# Shaping an antibody against a bacterial Rho RNA-BD domain-containing protein

The target was a bacterial Rho RNA-BD domain-containing protein, possibly a single domain of it: MTAITPDMPTMQLLKIANDNHVGAIQLSEQDRAFLITILKEKAQDELEYGEEVEFEKVRLVRRVTGAVSIFFEKDEPPKPAKKKAAAEG

The starting antibody Fv, numbered sequentially along each chain, was: VH: QVQLQESGPGLVKPSETLSLTCTVSGGSISVYGWSWIRQPPGKGLEWIGYILYNGNTKYNPSLKSRVTISVDTAKNQFSLNLNSVTAADTAVYYCARVDIDESDYGDDTLSLDVWGQGTPVTVSS VL: DIVMTQSPLSLPVTPGEPASMSCRSSQSVLNSDGKNLLDWYLQKPGQSPQLLIYLASNRLSGVSDRFSGSGSGTNFTLKISRVEAEDVGVYYCMQSLQYPFTFGPGTKVDIK

Structure prediction before any mutation:
């Protein structure tokens, strides 16, 4: 039974995300989505462009655009960035 | 904070392979893309390609598969190999970090937000 | 390939006065999210390029508010409200909507 509230410290929320990722705890889909939303919102307020915060296998990165990316280590390799292909031979 | 530094030979003979390394300091290779760009003397910029930290690559078709970009996460480095060089490959070579903002529904956005100082390479007999 | 063109190729300027340059793409660089995948880079003499403006109109942190980018689709403008000596260099636009990423030929800004 894991409480997730917006006023928890970012590092505490990152630990919860890490523990769910590695299987140490089980979050419902709703709780995981809520956790990710809170983490991105807090990082957007707390990080400047190019800054990161991490706990073990989970990382948050403030992008140049101002968005926050969340990254989980040992995920499948990401595909190349989505772009419209040039006309091809 | 993050700094990129190119290294490699400044002179390469025609038909040989140009090999360059970019060392990333003050940050890790993870969660970014890493790109090579070149600039012939007195001319504009040409994108060569990039690699993501996990090994996925995309190259400029104009280089006709002569190019390979690779990453060494243990050394926090990425590299460029360009085979069968000619005088047309003489340029300053830059490495750059690619900051990717992934879109759920559209094209991802990418910017070359950190650049190395550049290393001049001459292809000559 | 998306062809990028820039004008003027050479832009002599007087310090304190405004400057304006344009970038055009052979096809729209507007993505499905309504963002223009068009960046501006400045290469000062003897230096590597540096990111100045991203997504057509957003200044990178630390870039003077004298710089402003505008435009959409195929036509983009970079303006400097009051030119300073440190603004000398070559300004490149780059599209990242499609592979390969392509740069314009540059606008060289010089004093006088």
């Amino acid at each position: 039974m894991t409480a997730i509230t917006p006023d928890m410290p970012t590092m505490q929320l990152l630990k919860i995300a890490n523990d769910n990722h590695v299987g140490a705890i089980q979050l419902s889909e709703q709780d995981r989505a809520f956790l990710i939303t809170i983490l991105k919102e807090k990082a957007q307020d707390e990080l400047e462009y190019g800054e990161e915060v991490e706990f073990e296998k989970v990382r948050l990165v403030r992008r140049v655009t101002g968005a926050v990316s969340i990254f989980f280590e040992k995920d499948e390799p990401p595909k190349p960035a989505k772009k419209k292909a040039a006309a091809e031979g | 904070q993050v700094q990129l530094q190119e290294s490699g030979p400044g002179l390469v003979k025609p038909s040989e392979t140009l090999s360059l390394t970019c060392t990333v300091s003050g940050g890790s290779i993870s969660v970014y893309g890493w790109s090579w760009i070149r600039q012939p003397p007195g001319k504009g910029l040409e994108w060569i390609g990039y690699i993501l930290y996990n090994g996925n690559t995309k190259y400029n078709p104009s280089l006709k598969s002569r190019v390979t970009i690779s990453v060494d996460t243990a050394k926090n480095q990425f590299s460029l190999n360009l085979n069968s060089v000619t005088a047309a490959d003489t340029a300053v070579y830059y490495c750059a970090r690619v900051d990717i903002d992934e879109s759920d529904y559209g094209d991802d956005t990418l910017s070359l937000d950190v650049w190395g100082q550049g290393t001049p390479v001459t292809v000559s007999s | 390939d998306i062809v990028m063109t820039q004008s003027p190729l050479s832009l002599p300027v007087t310090p304190g006065e405004p400057a304006s340059m344009s970038c055009r793409s052979s096809q729209s660089v507007l993505n499905s999210d309504g963002k223009n995948l068009l960046d501006w880079y400045l290469q000062k003499p003897g230096q590597s390029p540096q990111l100045l403006i991203y997504l057509a109109s957003n200044r990178l942190s630390g870039v003077s508010d004298r710089f402003s980018g505008s435009g959409s689709g195929t036509n983009f403008t970079l303006k400097i409200s009051r030119v300073e000596a440190e603004d000398v260099g070559v300004y490149y636009c780059m599209q990242s909507l499609q592979y390969p990423f392509t740069f314009g030929p540059g606008t060289k800004v010089d004093i006088k």

Every structure and binding outcome here was predicted by computation rather than measured.

## CDR-H3 and its neighbors

The first variant put asparagine in place of heavy-chain Asp108 and aspartate in place of light-chain Tyr54. Asp108 had formed a salt bridge and hydrogen bonds with target Lys82 and also contacted Ala81 and Lys83. Tyr54 had rested against target Val64 and Thr65, hydrogen-bonding to the Val64 backbone.

The model predicted impaired binding, and the starting design was kept. The variant could not be placed reliably on the target. Losing a charge pair or an aromatic surface could each have hurt, but their effects were not separated.

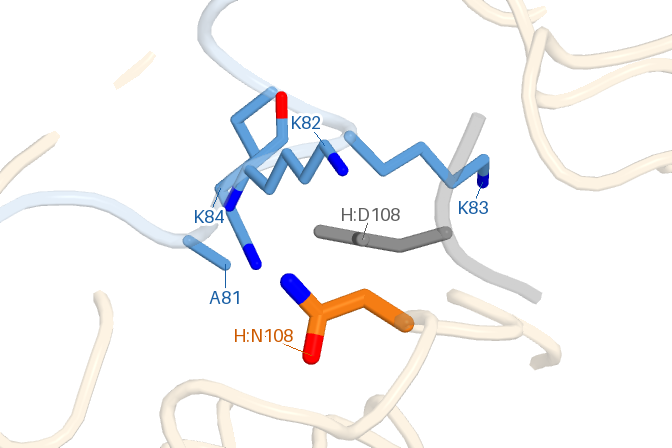
Asparagine (orange) in place of heavy-chain Asp108 (gray), with target Ala81, Lys82, Lys83 and Lys84 in blue. The close-ups each come from a single predicted structure, whose polar contacts are dashed; a bond that most other predictions lack is treated as absent in the text.

Next came tyrosine in place of heavy-chain Asn54, lysine in place of heavy-chain Ile100 and alanine in place of light-chain Ser96. Asn54 had touched target Pro77 and Pro78, hydrogen-bonding to the latter's backbone. Ile100 and Ser96 had used their own backbones to bond with target Arg63 and Lys83, respectively.

The computed verdict was destabilizing for binding, so none was kept. No dependable bound structure emerged. Repulsion between the new lysine and target Arg63 was one possible cause, and crowding by the tyrosine another.

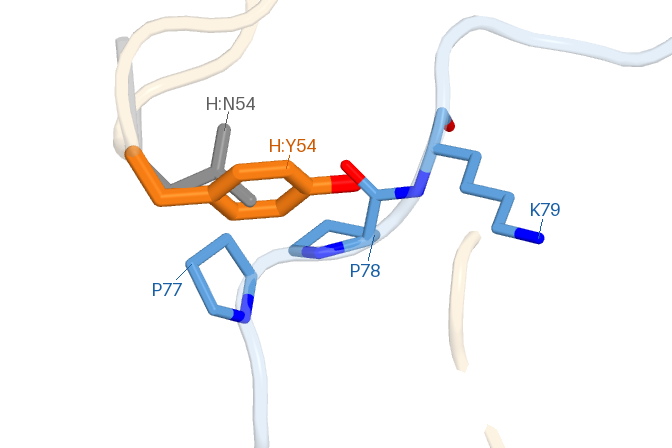
Tyrosine in place of heavy-chain Asn54, overlaid on the earlier pose, with target Pro77, Pro78 and Lys79.

Valine in place of heavy-chain Ile100 was then tried alone, shortening the residue whose backbone bonded to target Arg63. The substitution was predicted to reduce affinity and was set aside. The binding arrangement was uncertain, and the contacts offered no explanation, since valine can make the same backbone bond.

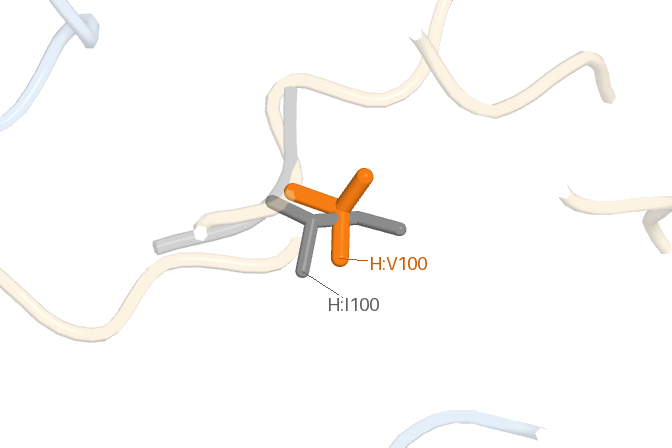
Valine in place of heavy-chain Ile100, overlaid on the earlier pose.

Another variant paired valine in place of heavy-chain Ile100 with histidine in place of heavy-chain Ser111, which had only grazed target Val64. After these mutations, the antibody was expected to bind tighter, and this became the best design so far.

Val100 kept the backbone bond to target Arg63, and His111 settled against Val64, although heavy-chain Tyr50 and light-chain Tyr99 lost their hydrogen bonds to the target Ala81 backbone. Because valine alone had fared worse, the gain pointed to histidine, whose ring probably covered a hydrophobic surface that serine could hardly reach.

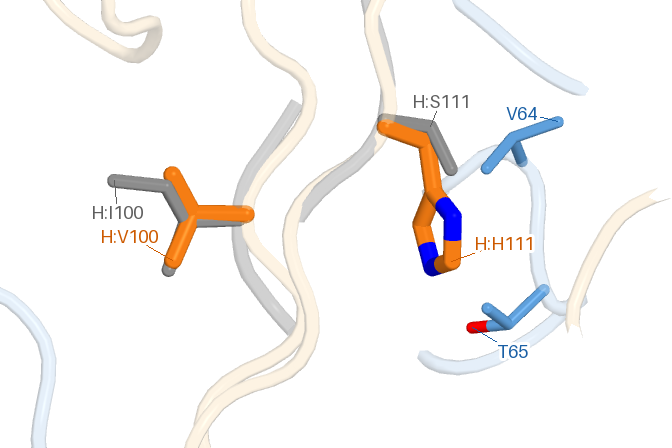
Valine in place of heavy-chain Ile100 and histidine in place of heavy-chain Ser111, with target Val64 and Thr65.

On that background, the heavy chain received leucine in place of Asn54, tyrosine in place of Leu110 and isoleucine in place of Asp113. Asn54 had by then only brushed target Pro78 and Lys79, and Leu110 had no lasting contact. Asp113 had lain against target Tyr49 and hydrogen-bonded to it.

Modelling indicated greatly impaired binding, and the mutations were dropped. The complex was too uncertain to read, but isoleucine's side chain cannot hydrogen-bond, so a lost link to Tyr49 plausibly contributed.

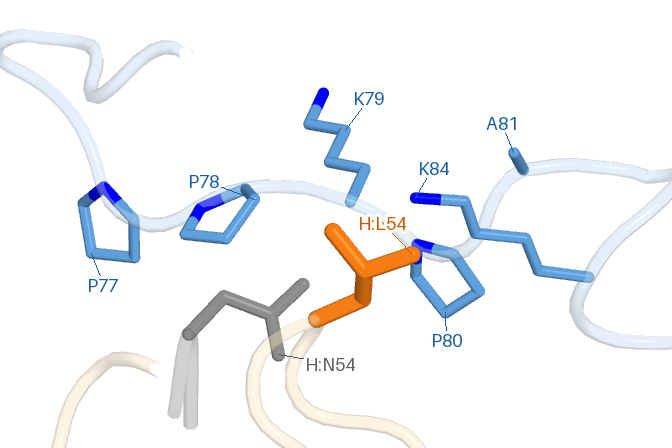
Leucine in place of heavy-chain Asn54, with target Pro77, Pro78, Lys79, Pro80, Ala81 and Lys84.

Beside the target's lysine-rich tail, glutamate went in place of heavy-chain Asp104 and serine in place of heavy-chain Asp107. Asp104 had lacked a steady partner, while Asp107 had leaned on target Lys83.

The change was predicted to be roughly neutral for binding and was not carried forward. The Glu104 backbone bonded to target Lys82, and Ser107 skimmed Lys82 through Lys84. Hydrogen bonds also returned between heavy-chain Ser30 and target Arg59, and from heavy-chain Tyr50 and light-chain Tyr99 to target Ala81. These gains may have offset looser packing, or simply mattered little.

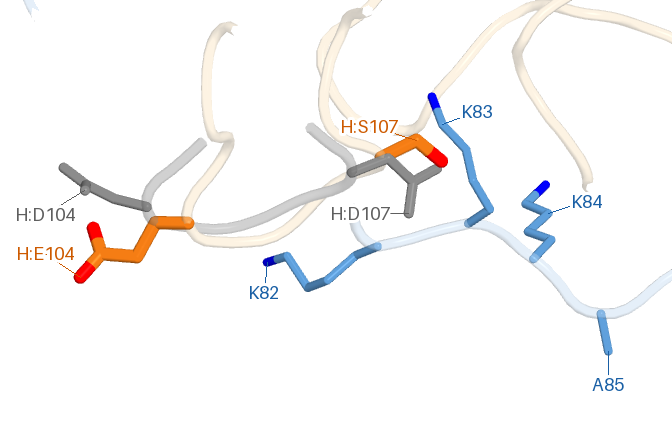
Serine in place of heavy-chain Asp107 and glutamate in place of heavy-chain Asp104, with target Lys82, Lys83, Lys84 and Ala85.

## CDR-H1 and the loop around target Thr65

Asparagine in place of heavy-chain Ser28 changed a CDR-H1 residue in faint contact with Glu52 and Arg59 on the target's strands. The substitution enhanced predicted affinity, giving a new best design so far.

The antibody shifted on the target, yet Asn28 still touched the same pair only lightly. A longer polar side chain could suit those charged neighbors, but the contacts did not account for the gain.

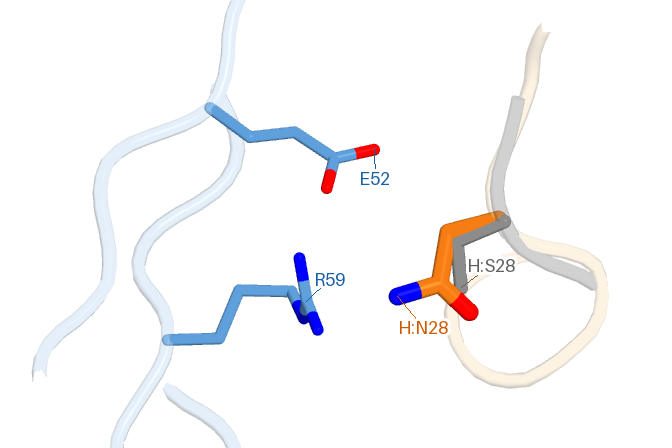
Asparagine in place of heavy-chain Ser28, with the old binder overlaid on the new pose beside target Glu52 and Arg59.

The next variant carried asparagine in place of heavy-chain Tyr32, serine in place of heavy-chain Asp101 and leucine in place of light-chain Tyr54. Tyr32 had grazed target Gly50, Glu52, Val61 and Arg63. Asp101 had touched and hydrogen-bonded to target Thr65, while Tyr54 had covered Val64 and Thr65 and bonded to the Val64 backbone.

With these mutations, the antibody was expected to bind far more loosely, and they were discarded. No trustworthy placement was found. Leucine lacks tyrosine's hydroxyl, and disturbing two partners of the same target loop may have compounded the cost.

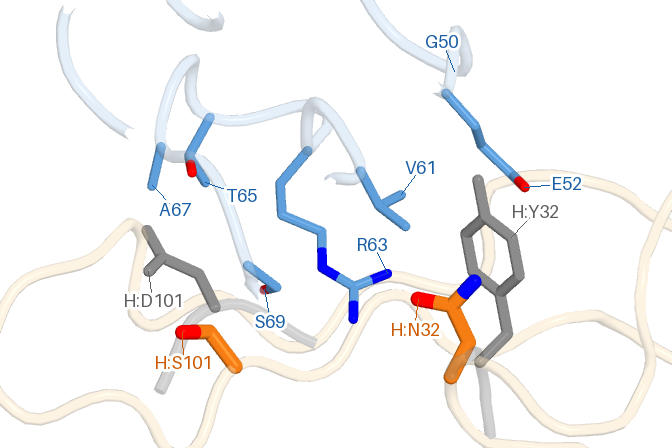
Serine in place of heavy-chain Asp101 and asparagine in place of heavy-chain Tyr32, overlaid on the earlier pose, with target Gly50, Glu52, Val61, Arg63, Thr65, Ala67 and Ser69.

A heavy-chain variant combined aspartate in place of Lys58, lysine in place of Arg97 and asparagine in place of Asp101. Lys58 and Arg97 had made glancing contact with target Gly89 and Tyr49, respectively, and Asp101 had held Thr65.

The model returned severely impaired binding, so the best design so far stood. The bound geometry was unresolved and the cause unclear. Arginine at the base of CDR-H3 often supports that loop, so the damage could have been indirect.

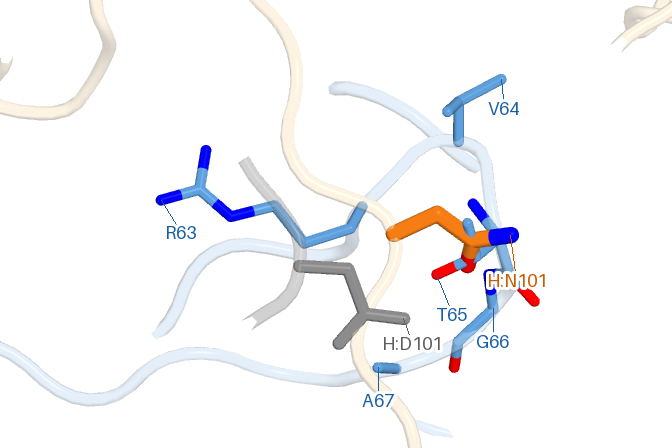
Asparagine in place of heavy-chain Asp101, overlaid on the earlier pose, with target Arg63, Val64, Thr65, Gly66 and Ala67.

## CDR-H2 and CDR-L2

Alanine in place of heavy-chain Thr57 came with phenylalanine in place of light-chain Leu55. The old residues had just reached target Glu88 and Thr65, respectively. The pair was computed to be strongly destabilizing for binding and was left behind.

Ala57 had no stable contact, while Phe55 pressed against target Thr65. The antibody moved, bringing heavy-chain Val31 against target Arg59 and costing heavy-chain Asp101 its packing against Thr65. The ring may have displaced Asp101, though neither mutation was tested alone.

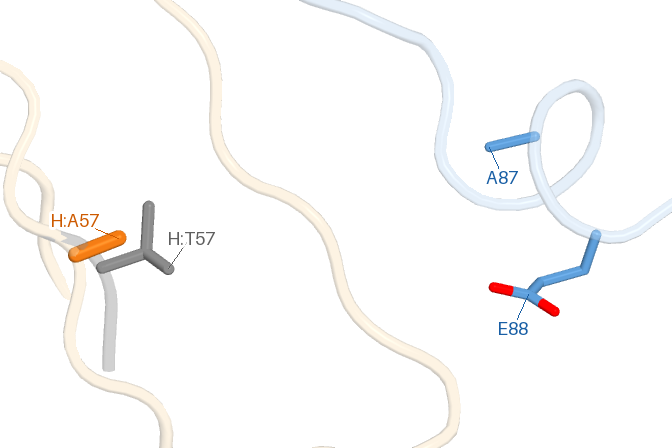
Alanine in place of heavy-chain Thr57, with target Ala87 and Glu88.

Methionine in place of heavy-chain Tyr53 replaced a ring that had rested on target Phe71. The substitution was about neutral for predicted affinity, and tyrosine stayed. Methionine met the same phenylalanine, suggesting that hydrophobic bulk mattered more here than aromaticity or a hydroxyl.

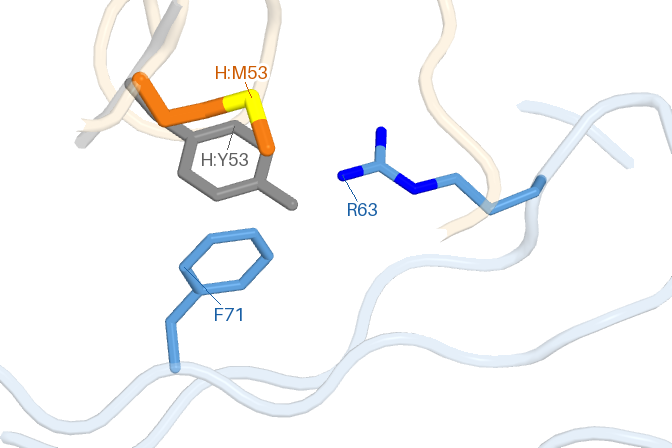
Methionine in place of heavy-chain Tyr53, with target Arg63 and Phe71.

## Around target Arg63, Val64 and Thr65

Serine in place of heavy-chain His111 restored the starting residue where histidine had lain against target Val64. After this reversal, the antibody was predicted to bind much more loosely, so histidine was retained.

Ser111 made no persistent contact, and the antibody changed position. This single mutation reinforced the inference that reaching Val64 mattered, at least with valine at heavy-chain position 100.

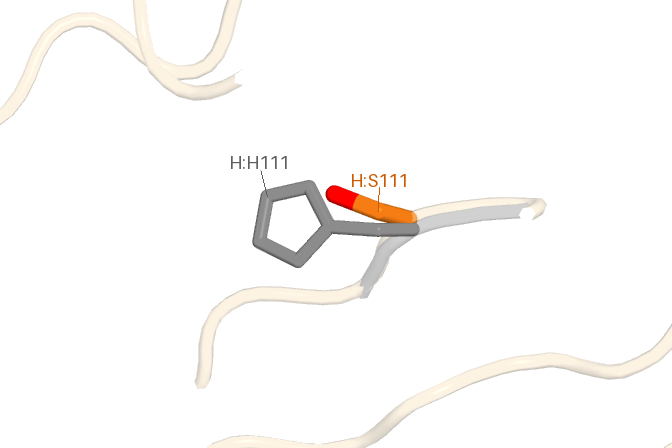
Serine in place of heavy-chain His111, with the old binder overlaid on the new pose.

The heavy chain next took threonine in place of Tyr53, arginine in place of Gly55 and phenylalanine in place of Asp99. Tyr53 had contacted target Phe71, and Gly55 had no regular partner. Asp99 had nestled against target Arg63 and Val64, forming a salt bridge with the first and a hydrogen bond to the backbone of the second.

Modelled binding was sharply impaired, and the variant was dropped. Its position on the target was uncertain. Phenylalanine could supply neither of aspartate's polar interactions, making it a reasonable suspect, although the other mutations could have contributed.

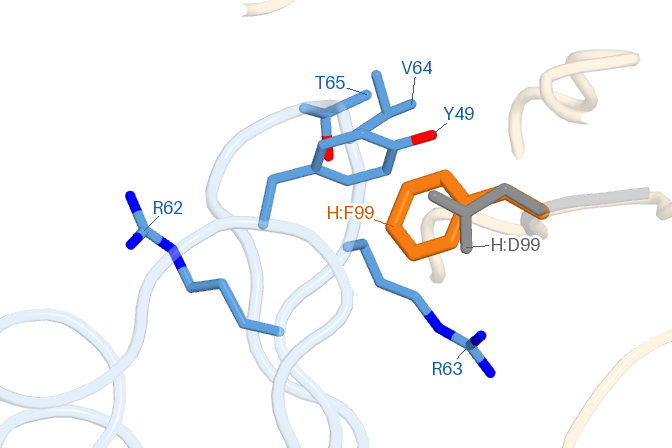
Phenylalanine in place of heavy-chain Asp99, overlaid on the earlier pose, with target Tyr49, Arg62, Arg63, Val64 and Thr65.

Threonine in place of heavy-chain Asp101 was combined with valine in place of light-chain Leu30 and tyrosine in place of light-chain Leu55. Asp101 had packed and hydrogen-bonded with target Thr65, Leu55 had brushed it, and Leu30 had made no consistent contact.

The predicted verdict was stabilizing for binding, and this became the best design so far. Thr101 kept the hydrogen bond to Thr65, Tyr55 supplied the packing, and Val30 stayed unengaged. In the shifted complex, heavy-chain Glu102 gained a salt bridge with target Arg63 and a hydrogen bond to Ser69.

A ring at light-chain position 55 had earlier fared badly alongside Asp101, so it may have fitted better beside threonine. Tyrosine's hydroxyl or the accompanying mutations could also have made the difference, and no single change could be credited.

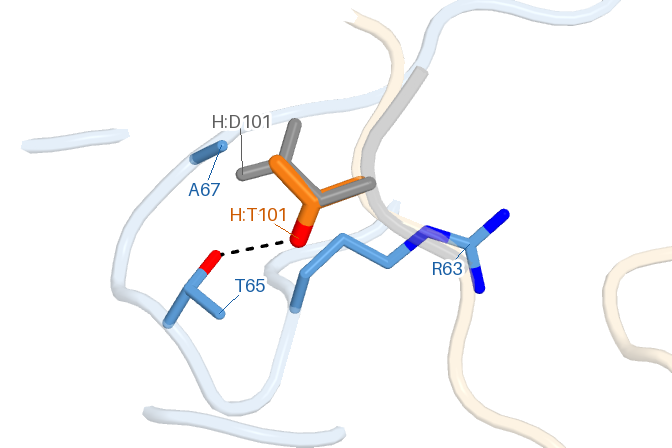
Threonine in place of heavy-chain Asp101, with the old binder overlaid on the new pose beside target Arg63, Thr65 and Ala67.

## The outer edge of CDR-H2

Isoleucine in place of heavy-chain Thr57 altered a residue that no longer had a steady hold on the target. The substitution left predicted affinity about the same and was not adopted. Isoleucine found no partner either, which probably explained the tolerance.

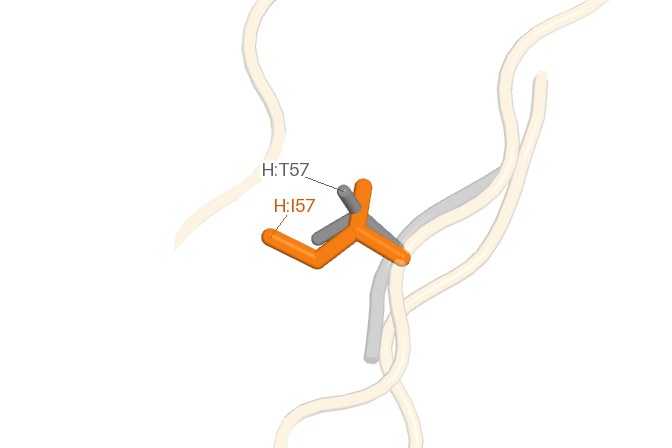
Isoleucine in place of heavy-chain Thr57, with the old binder overlaid on the new pose.

Glutamate went in place of both heavy-chain Lys58 and heavy-chain Asp104, neither of which had engaged the target consistently. After these mutations, the antibody was expected to bind much as before, and neither was kept. The pose moved, but both glutamates remained without stable contacts, suggesting that extra negative charge offered little without a partner.

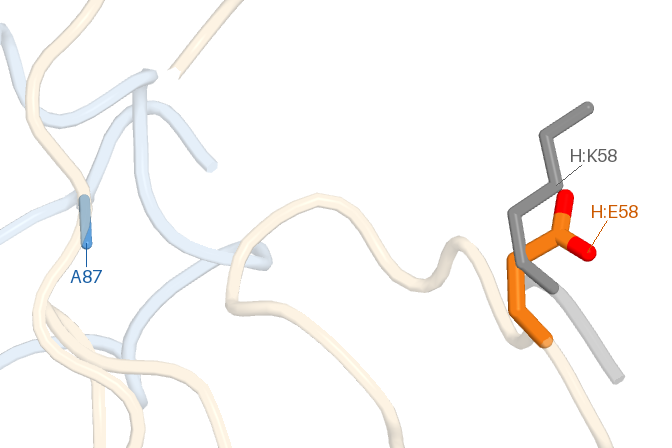
Glutamate in place of heavy-chain Lys58, with target Ala87.

## The whole interface

The best design overall was: VH: QVQLQESGPGLVKPSETLSLTCTVSGGNISVYGWSWIRQPPGKGLEWIGYILYNGNTKYNPSLKSRVTISVDTAKNQFSLNLNSVTAADTAVYYCARVDVTESDYGDDTLHLDVWGQGTPVTVSS VL: DIVMTQSPLSLPVTPGEPASMSCRSSQSVVNSDGKNLLDWYLQKPGQSPQLLIYYASNRLSGVSDRFSGSGSGTNFTLKISRVEAEDVGVYYCMQSLQYPFTFGPGTKVDIK

It differed from the start by heavy-chain Asn28, Val100, Thr101 and His111, and light-chain Val30 and Tyr55. Its predicted binding was far better than the starting design's, and its interface was modelled with confidence.

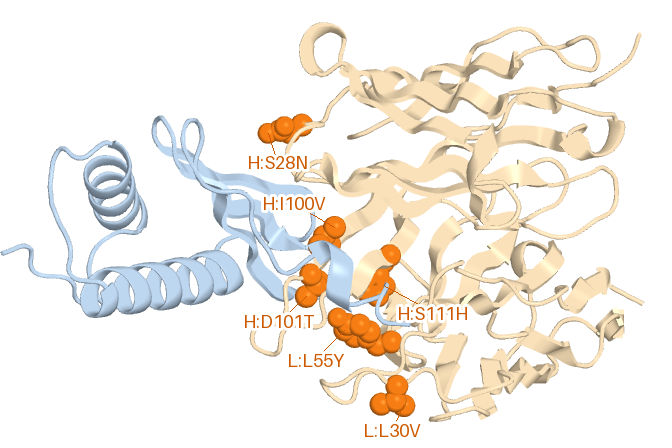
The whole final complex, with the target pale blue, the binder pale orange and side chains that differ from the start as orange spheres.

The predictions favored a grip centered on target Arg63, Val64 and Thr65. Arg63 was met by acidic side chains at heavy-chain 99 and 102 and by the backbones of heavy-chain Val31 and Val100. Val64 suited rings that could reach it, namely heavy-chain His111 and light-chain Tyr54, which also bonded to its backbone. Thr65 was served by a small hydrogen-bonding residue, threonine, at heavy-chain 101 together with tyrosine at light-chain 55.

Around that center, the favored design placed heavy-chain Val31 against target Val61 and Phe71, with tyrosine or methionine at heavy-chain 53 also covering Phe71. Heavy-chain Asp113 and light-chain Leu60 gave target Tyr49 a polar and a hydrophobic partner, and heavy-chain Asn28 ended up hydrogen-bonded to target Glu52.

The predictions argued most directly against shrinking heavy-chain His111 to serine. They also disfavored combinations that replaced heavy-chain Asp99, heavy-chain Asp113 or light-chain Tyr54, or put lysine near target Arg63. Extra hydrogen bonds to the target's lysine-rich tail and added negative charge at the rim brought no clear predicted benefit.